Side-chain swaps in a minibinder against a Rhizoctonia solani protein

A phenylalanine on a loop was the most distinctive residue of the site studied here, on an NAD(P)-binding domain-containing protein from Rhizoctonia solani AG-1. All structures and outcomes below were predicted by computation, and none was measured.

Target sequence: MSATKCFIIGATGYLGGTILSELKRSYPDDTFTALARKDEDIQALEKIGVKGIKGTFLDTEKIEHESREADVVINATDADDMGLAKAIIKGLKSKKGRGILIQTRPVFSFFALYALD

Starting minibinder, 63 residues: SLIEEMIKRYYPAGKLAEKMVEDAKRAGESEESVQALSDKLIAIMTGLNLKIIKAIFDDLKNQ

Modelled complex:
Amino acid sequence: MSATKCFIIGATGYLGGTILSELKRSYPDDTFTALARKDEDIQALEKIGVKGIKGTFLDTEKIEHESREADVVINATDADDMGLAKAIIKGLKSKKGRGILIQTRPVFSFFALYALD
Amino acid sequence: SLIEEMIKRYYPAGKLAEKMVEDAKRAGESEESVQALSDKLIAIMTGLNLKIIKAIFDDLKNQ
């Protein structure tokens, strides 16, 4: 059976962490990769079976690469950053077929602009 | 699609939440009261985000 590959940005925030925790619980056979700045966050993620990518929102080459490898990218940050959005979309578009971007944010206007392939 | 219908259904909840917090600020409620309201609304909106995200994951499995 084919596992869904999910890349999440903002996993250490309230919204991102809550989403990641619940998705891990609901879809234990799927693969989860998360961007985090700090080594302690990488270690915590790997303890729960989530692959940690060390970096910031400015590491656009890493973000593009991970987005290319993913079926679904979840941006759970409050950053309205053009460089971040461009890197995700470029990675997803270089993937053959389809990729899905789910854009959520931690403030009240946070219901996402849903992007589709 | 089902996912588009869920987004349309839940999008007004986010707009209502924004209005509720802005109305509380406008009414002169304390920063503590506004933050407490904000925290409750964030929890609700997180749950709605999760419903949509799970629907997307389920849809991927049913292709």

That phenylalanine, the target's Phe108, lay among binder residues Ala17, Glu18 and Val21 of helix 1 and Leu41 of helix 2. The rest of helix 2 ran along the target's helix and strands.

(1) The predicted outcome of Asn49→Val was a gain of affinity. Midway along helix 2, the asparagine had touched target Thr104, Phe110 and Phe111. Valine kept only Phe111, while binder Tyr10 gained a hydrogen bond to the target's Phe108 backbone. A nonpolar side chain probably suited these aromatic surroundings better than an amide. This design became the running best.

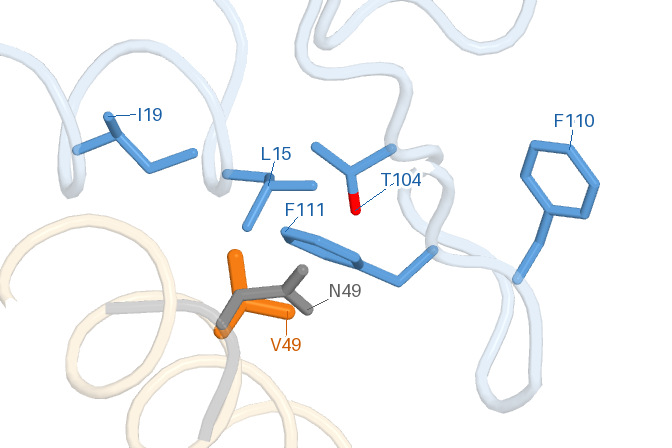
Asn49→Val near target Thr104, Phe110 and Phe111, with the old side chain gray, the new one orange and target residues blue. In every panel, a dashed line is a polar contact in that particular model; the discussion ignores those that don't recur across predictions.

(2) Due to Met45→Val, the modelled interaction was undermined. Both side chains rested against target Phe108 from helix 2, so the contacts did not explain the loss. The running best was retained.

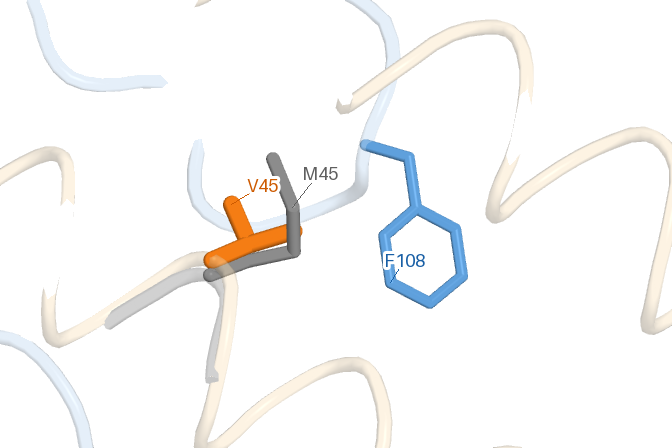
Met45→Val beside target Phe108.

(3) In a word, the prediction for Ala17→Phe + Ile52→Val was worse. Position 17 still met target Phe108, but the shorter Val52 lost steady contact with target Phe111. Binder Tyr10 and Ile53 also left that ring, and Tyr10 lost its backbone hydrogen bond. Thinner packing around Phe111 was a plausible cause, although neither swap was tested alone. Both were discarded.

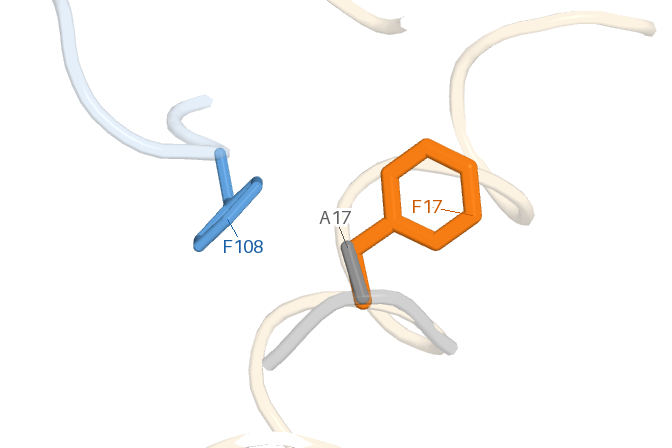
Ala17→Phe beside target Phe108.

(4) Against the running best, Pro12→Ala + Ile42→Met + Met45→Val likely won on predicted binding. Position 12 in helix 1 had no steady target contact in either form, and position 45 stayed on target Phe108. Whereas Ile42 had touched target Tyr14 and Phe108, methionine lay along Pro106, Val107 and Phe108. Binder Tyr10 added a hydrogen bond to the target's Phe110 backbone. The flexible methionine may have fitted the loop better, but the credit belonged to the set, which was carried forward despite Val45 having been unfavorable alone.

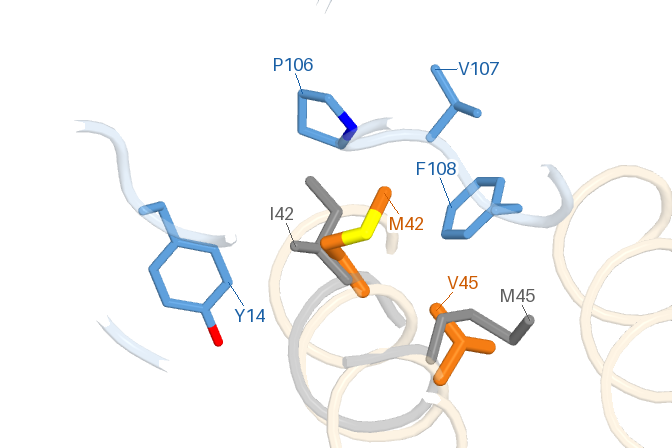
Ile42→Met + Met45→Val with target Tyr14, Pro106, Val107 and Phe108.

(5) For the Ile7→Lys + Leu41→Ile + Lys61→Arg design, computed affinity fell sharply. In helix 1, Lys7 gave up the isoleucine's contact with target Phe111, while Ile41 in helix 2 came away from Phe108. Arg61 kept the salt bridge to target Asp30 but not the hydrogen bond to Thr4. Binder Tyr10 also lost its backbone hydrogen bonds, suggesting a loosened hold on the loop. None of the swaps was kept.

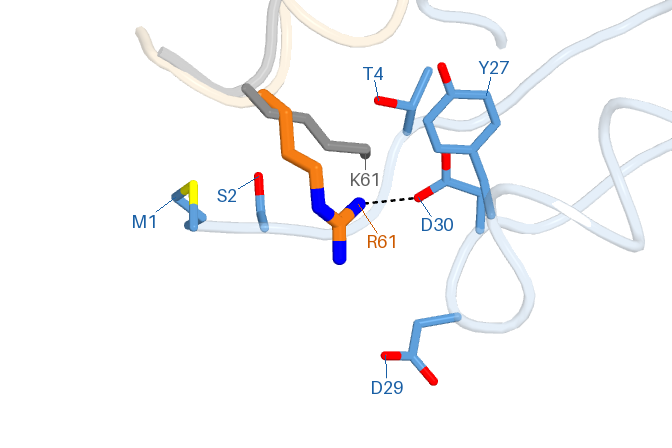
Lys61→Arg among target Met1, Thr4, Tyr27 and Asp30.

(6) Ile56→Val gave essentially no change in predicted affinity. Late in helix 2, valine retained target Ile102 and Leu113 and exchanged Phe111 for Ile100. These nonpolar strands apparently accepted either branched side chain, and the running best stood.

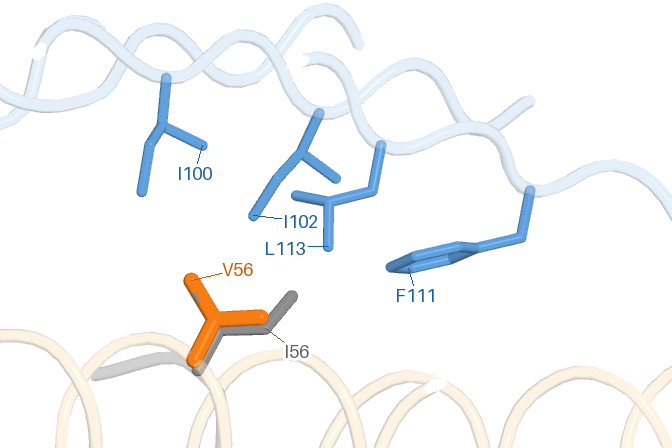
Ile56→Val with target Ile100, Ile102, Phe111 and Leu113.

(7) With Tyr11→His + Val45→Met + Val49→Ile, the modelled interaction was largely undisturbed. In helix 1, histidine preserved the tyrosine's hydrogen bond to the target's Phe111 backbone and added another to that of Ser109. Met45 remained on target Phe108, and Ile49 reached Leu15 as well as Phe111. The added contacts brought no evident advantage, and the set was not adopted.

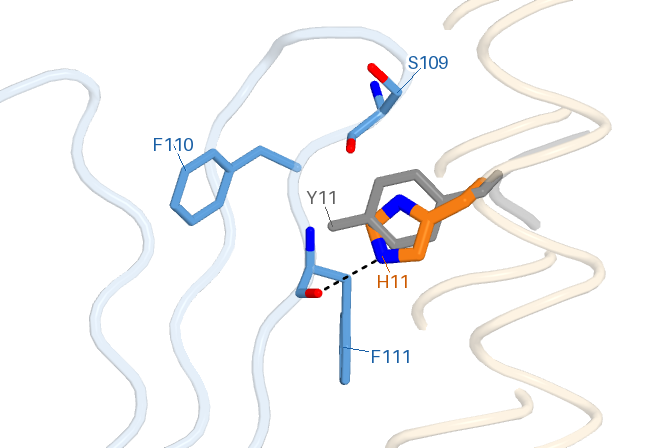
Tyr11→His beside target Ser109, Phe110 and Phe111.

(8) Put briefly, the prediction for Lys15→His + Ile53→Asp + Phe57→Trp was far worse. The binder could not be placed reliably, so only the former contacts offered clues. Lys15 had made no steady contact, but Ile53 had sat among target Ile19, Leu23, Ile102 and Phe111, and Phe57 against Thr4, Cys6, Leu23 and Tyr27. Burying a carboxylate was probably costly, and tryptophan may have been too bulky. The design was dropped.

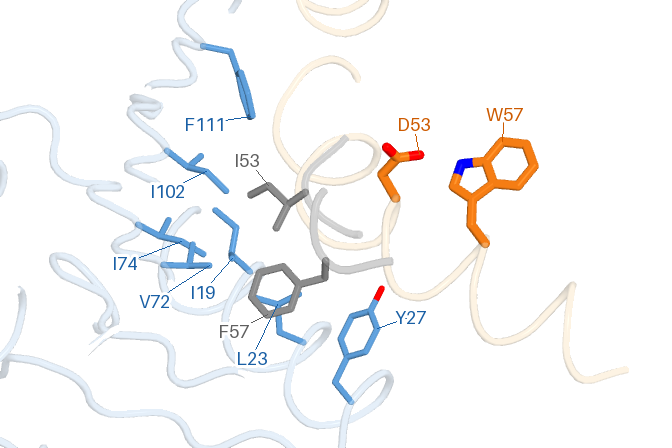
Ile53→Asp + Phe57→Trp, laid onto the earlier design's pose, near target Ile19, Leu23, Tyr27, Ile102 and Phe111.

(9) Against the running best, Ala43→Gly likely tied on predicted binding. Either residue only grazed target Tyr14 from helix 2, so the methyl group seemed to contribute little. Alanine was retained.

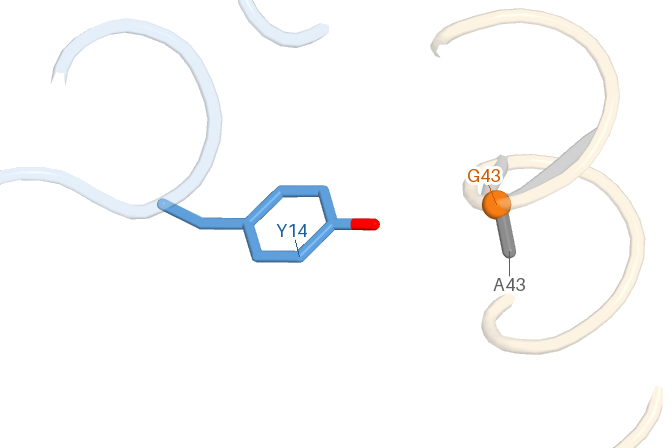
Ala43→Gly near target Tyr14.

(10) For the Leu50→Gln design, expected affinity fell. Leucine had lain against Thr18, Ile19 and Glu22 of the target's helix. Glutamine kept Glu22 and formed a hydrogen bond to the Thr18 backbone, but lost Ile19. That bond may not have repaid the cost of confining a long, polar side chain, and the swap was rejected.

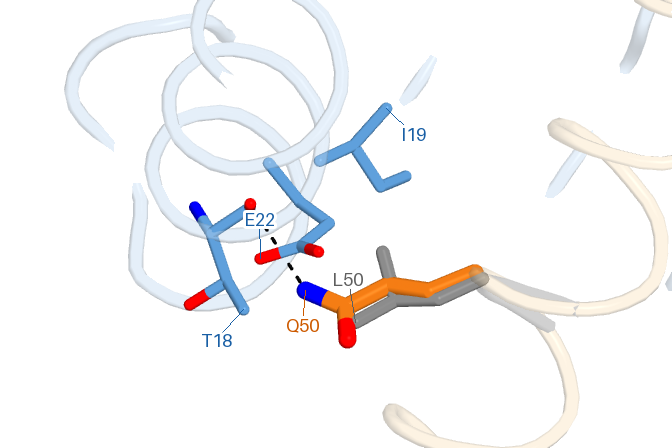
Leu50→Gln with target Thr18, Ile19 and Glu22.

(11) The predicted outcome of Tyr11→Gln + Met42→Gln + Phe57→Met was a loss of affinity. Gln11 lacked the hydrogen bond to the target's Phe111 backbone, Gln42 lost target Pro106 and Val107, and Met57 no longer reached target Cys6 or Leu23. Packing thinned at every altered position, so no single swap could be blamed. The running best was unchanged.

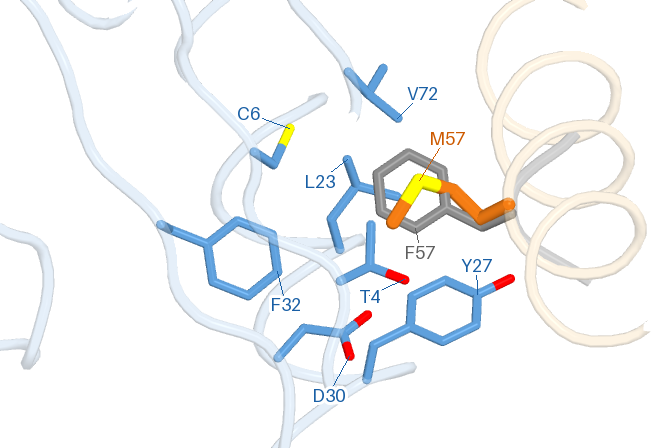
Phe57→Met among target Thr4, Cys6, Leu23 and Tyr27.

(12) Due to Ile56→Met, the computed interaction was severely undermined. Isoleucine had touched target Ile102, Phe111 and Leu113, whereas methionine met only Ile102. In helix 1, binder Ile7 lost target Phe111 and binder Tyr10 lost target Phe108. Since valine had been tolerated, the position appeared to need a compact, branched side chain. Isoleucine stayed.

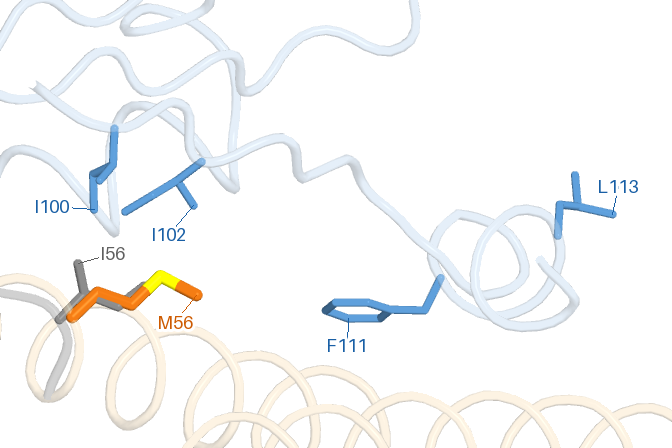
Ile56→Met with target Ile100, Ile102, Phe111 and Leu113.

(13) Summed up in a word, Met42→Val was predicted to be worse. Valine held target Phe108 but not Pro106 or Val107, which suggested that methionine's reach along the loop mattered. Met42 was kept.

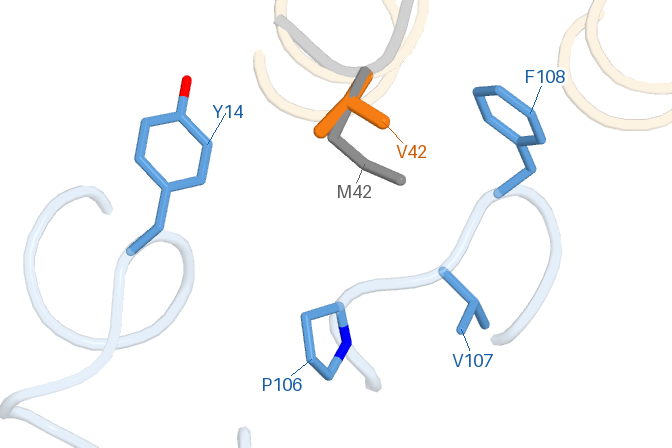
Met42→Val with target Tyr14, Pro106, Val107 and Phe108.

(14) Against the running best, Tyr10→Gln + Leu41→Phe + Lys61→Trp likely lost heavily on predicted binding. Tyr10 had spanned the target from Phe108 to Phe111, but glutamine retained only the hydrogen bond to the Phe108 backbone. Phe41 still touched target Phe108, while Trp61 forfeited the salt bridge to target Asp30 and the hydrogen bond to Thr4. Binder Tyr11 also lost its bond to the target backbone. Damage at both ends of the interface probably contributed, and the design was set aside.

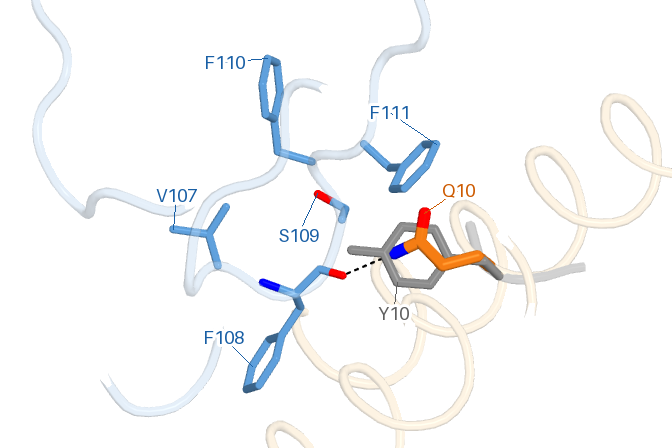
Tyr10→Gln beside target residues Val107 to Phe111.

(15) For the Leu50→Thr + Ile56→Val design, modelled affinity rose. Thr50 kept target Glu22 but left Thr18 and Ile19, and Val56 kept Ile102 and Leu113 but left Phe111. Meanwhile, binder Ile53 gained target Ile74, and binder Phe57 gained target Phe32. Val56 alone had been neutral, which pointed to threonine or to the pairing. Being shorter than leucine or glutamine, threonine may have let helix 2 settle closer. This design became the running best.

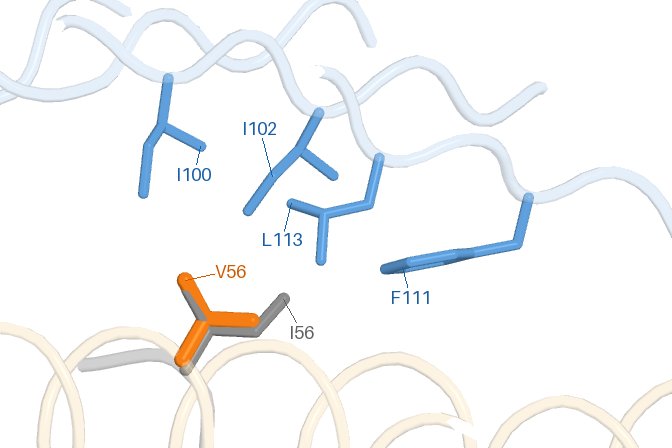
Ile56→Val among target Ile100, Ile102, Phe111 and Leu113.

(16) Thr46→Glu + Phe57→Ser gave a large predicted loss of affinity, with no dependable bound arrangement. In helix 2, Thr46 had rested on target Tyr14, Leu15 and Thr18, and Phe57 had filled the space among Thr4, Cys6, Leu23, Tyr27 and Phe32. Adding a charge at the first site or removing the ring from the second could have been responsible. Neither swap was kept.

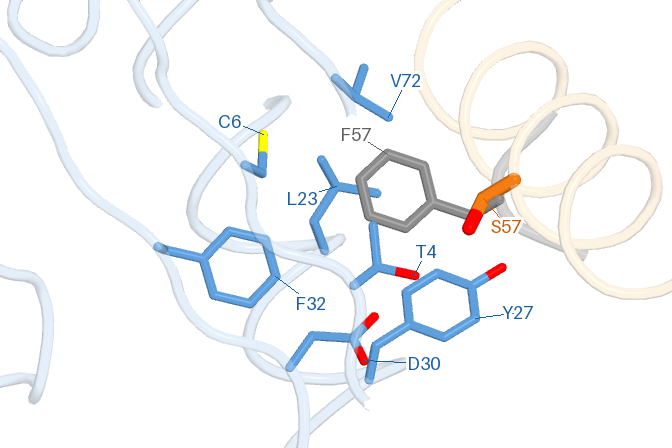
Phe57→Ser, laid onto the earlier design's pose, near target Thr4, Cys6, Leu23, Tyr27 and Phe32.

Design 15 was the best overall and was predicted to bind far better than the starting minibinder. It carried Pro12→Ala + Ile42→Met + Met45→Val + Asn49→Val + Leu50→Thr + Ile56→Val.

Final sequence: SLIEEMIKRYYAAGKLAEKMVEDAKRAGESEESVQALSDKLMAIVTGLVTKIIKAVFDDLKNQ

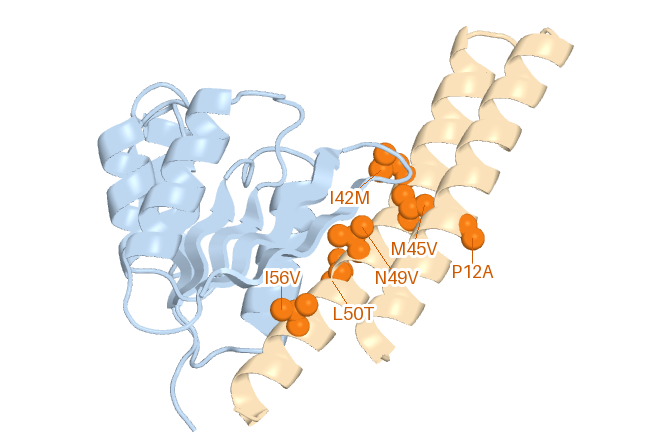
The final complex, with the target pale blue, the binder pale orange and side chains that differ from the start shown as orange spheres.

Taken together, the predictions favored a binder that enclosed target Phe108 with positions 17, 18, 21, 41 and 45 and a long, nonpolar Met42. They also favored aromatic residues at binder positions 10 and 11 that could hydrogen-bond to the neighboring target backbone, and aliphatic residues at 7, 49 and 52 against target Phe111. Along helix 2, the preferred pattern was threonine at 46 and 50, isoleucine at 53, valine or isoleucine at 56 and phenylalanine at 57, with Lys54 and Lys61 pairing with target Glu22 and Asp30.

The predictions disfavored valine at binder position 42, glutamine at 50 and especially methionine at 56, while valine at 45 was unfavorable when introduced alone. With less certainty, because the swaps came in sets, they also argued against placing charges at 7, 46 or 53 and against removing the rings at 10, 11 or 57.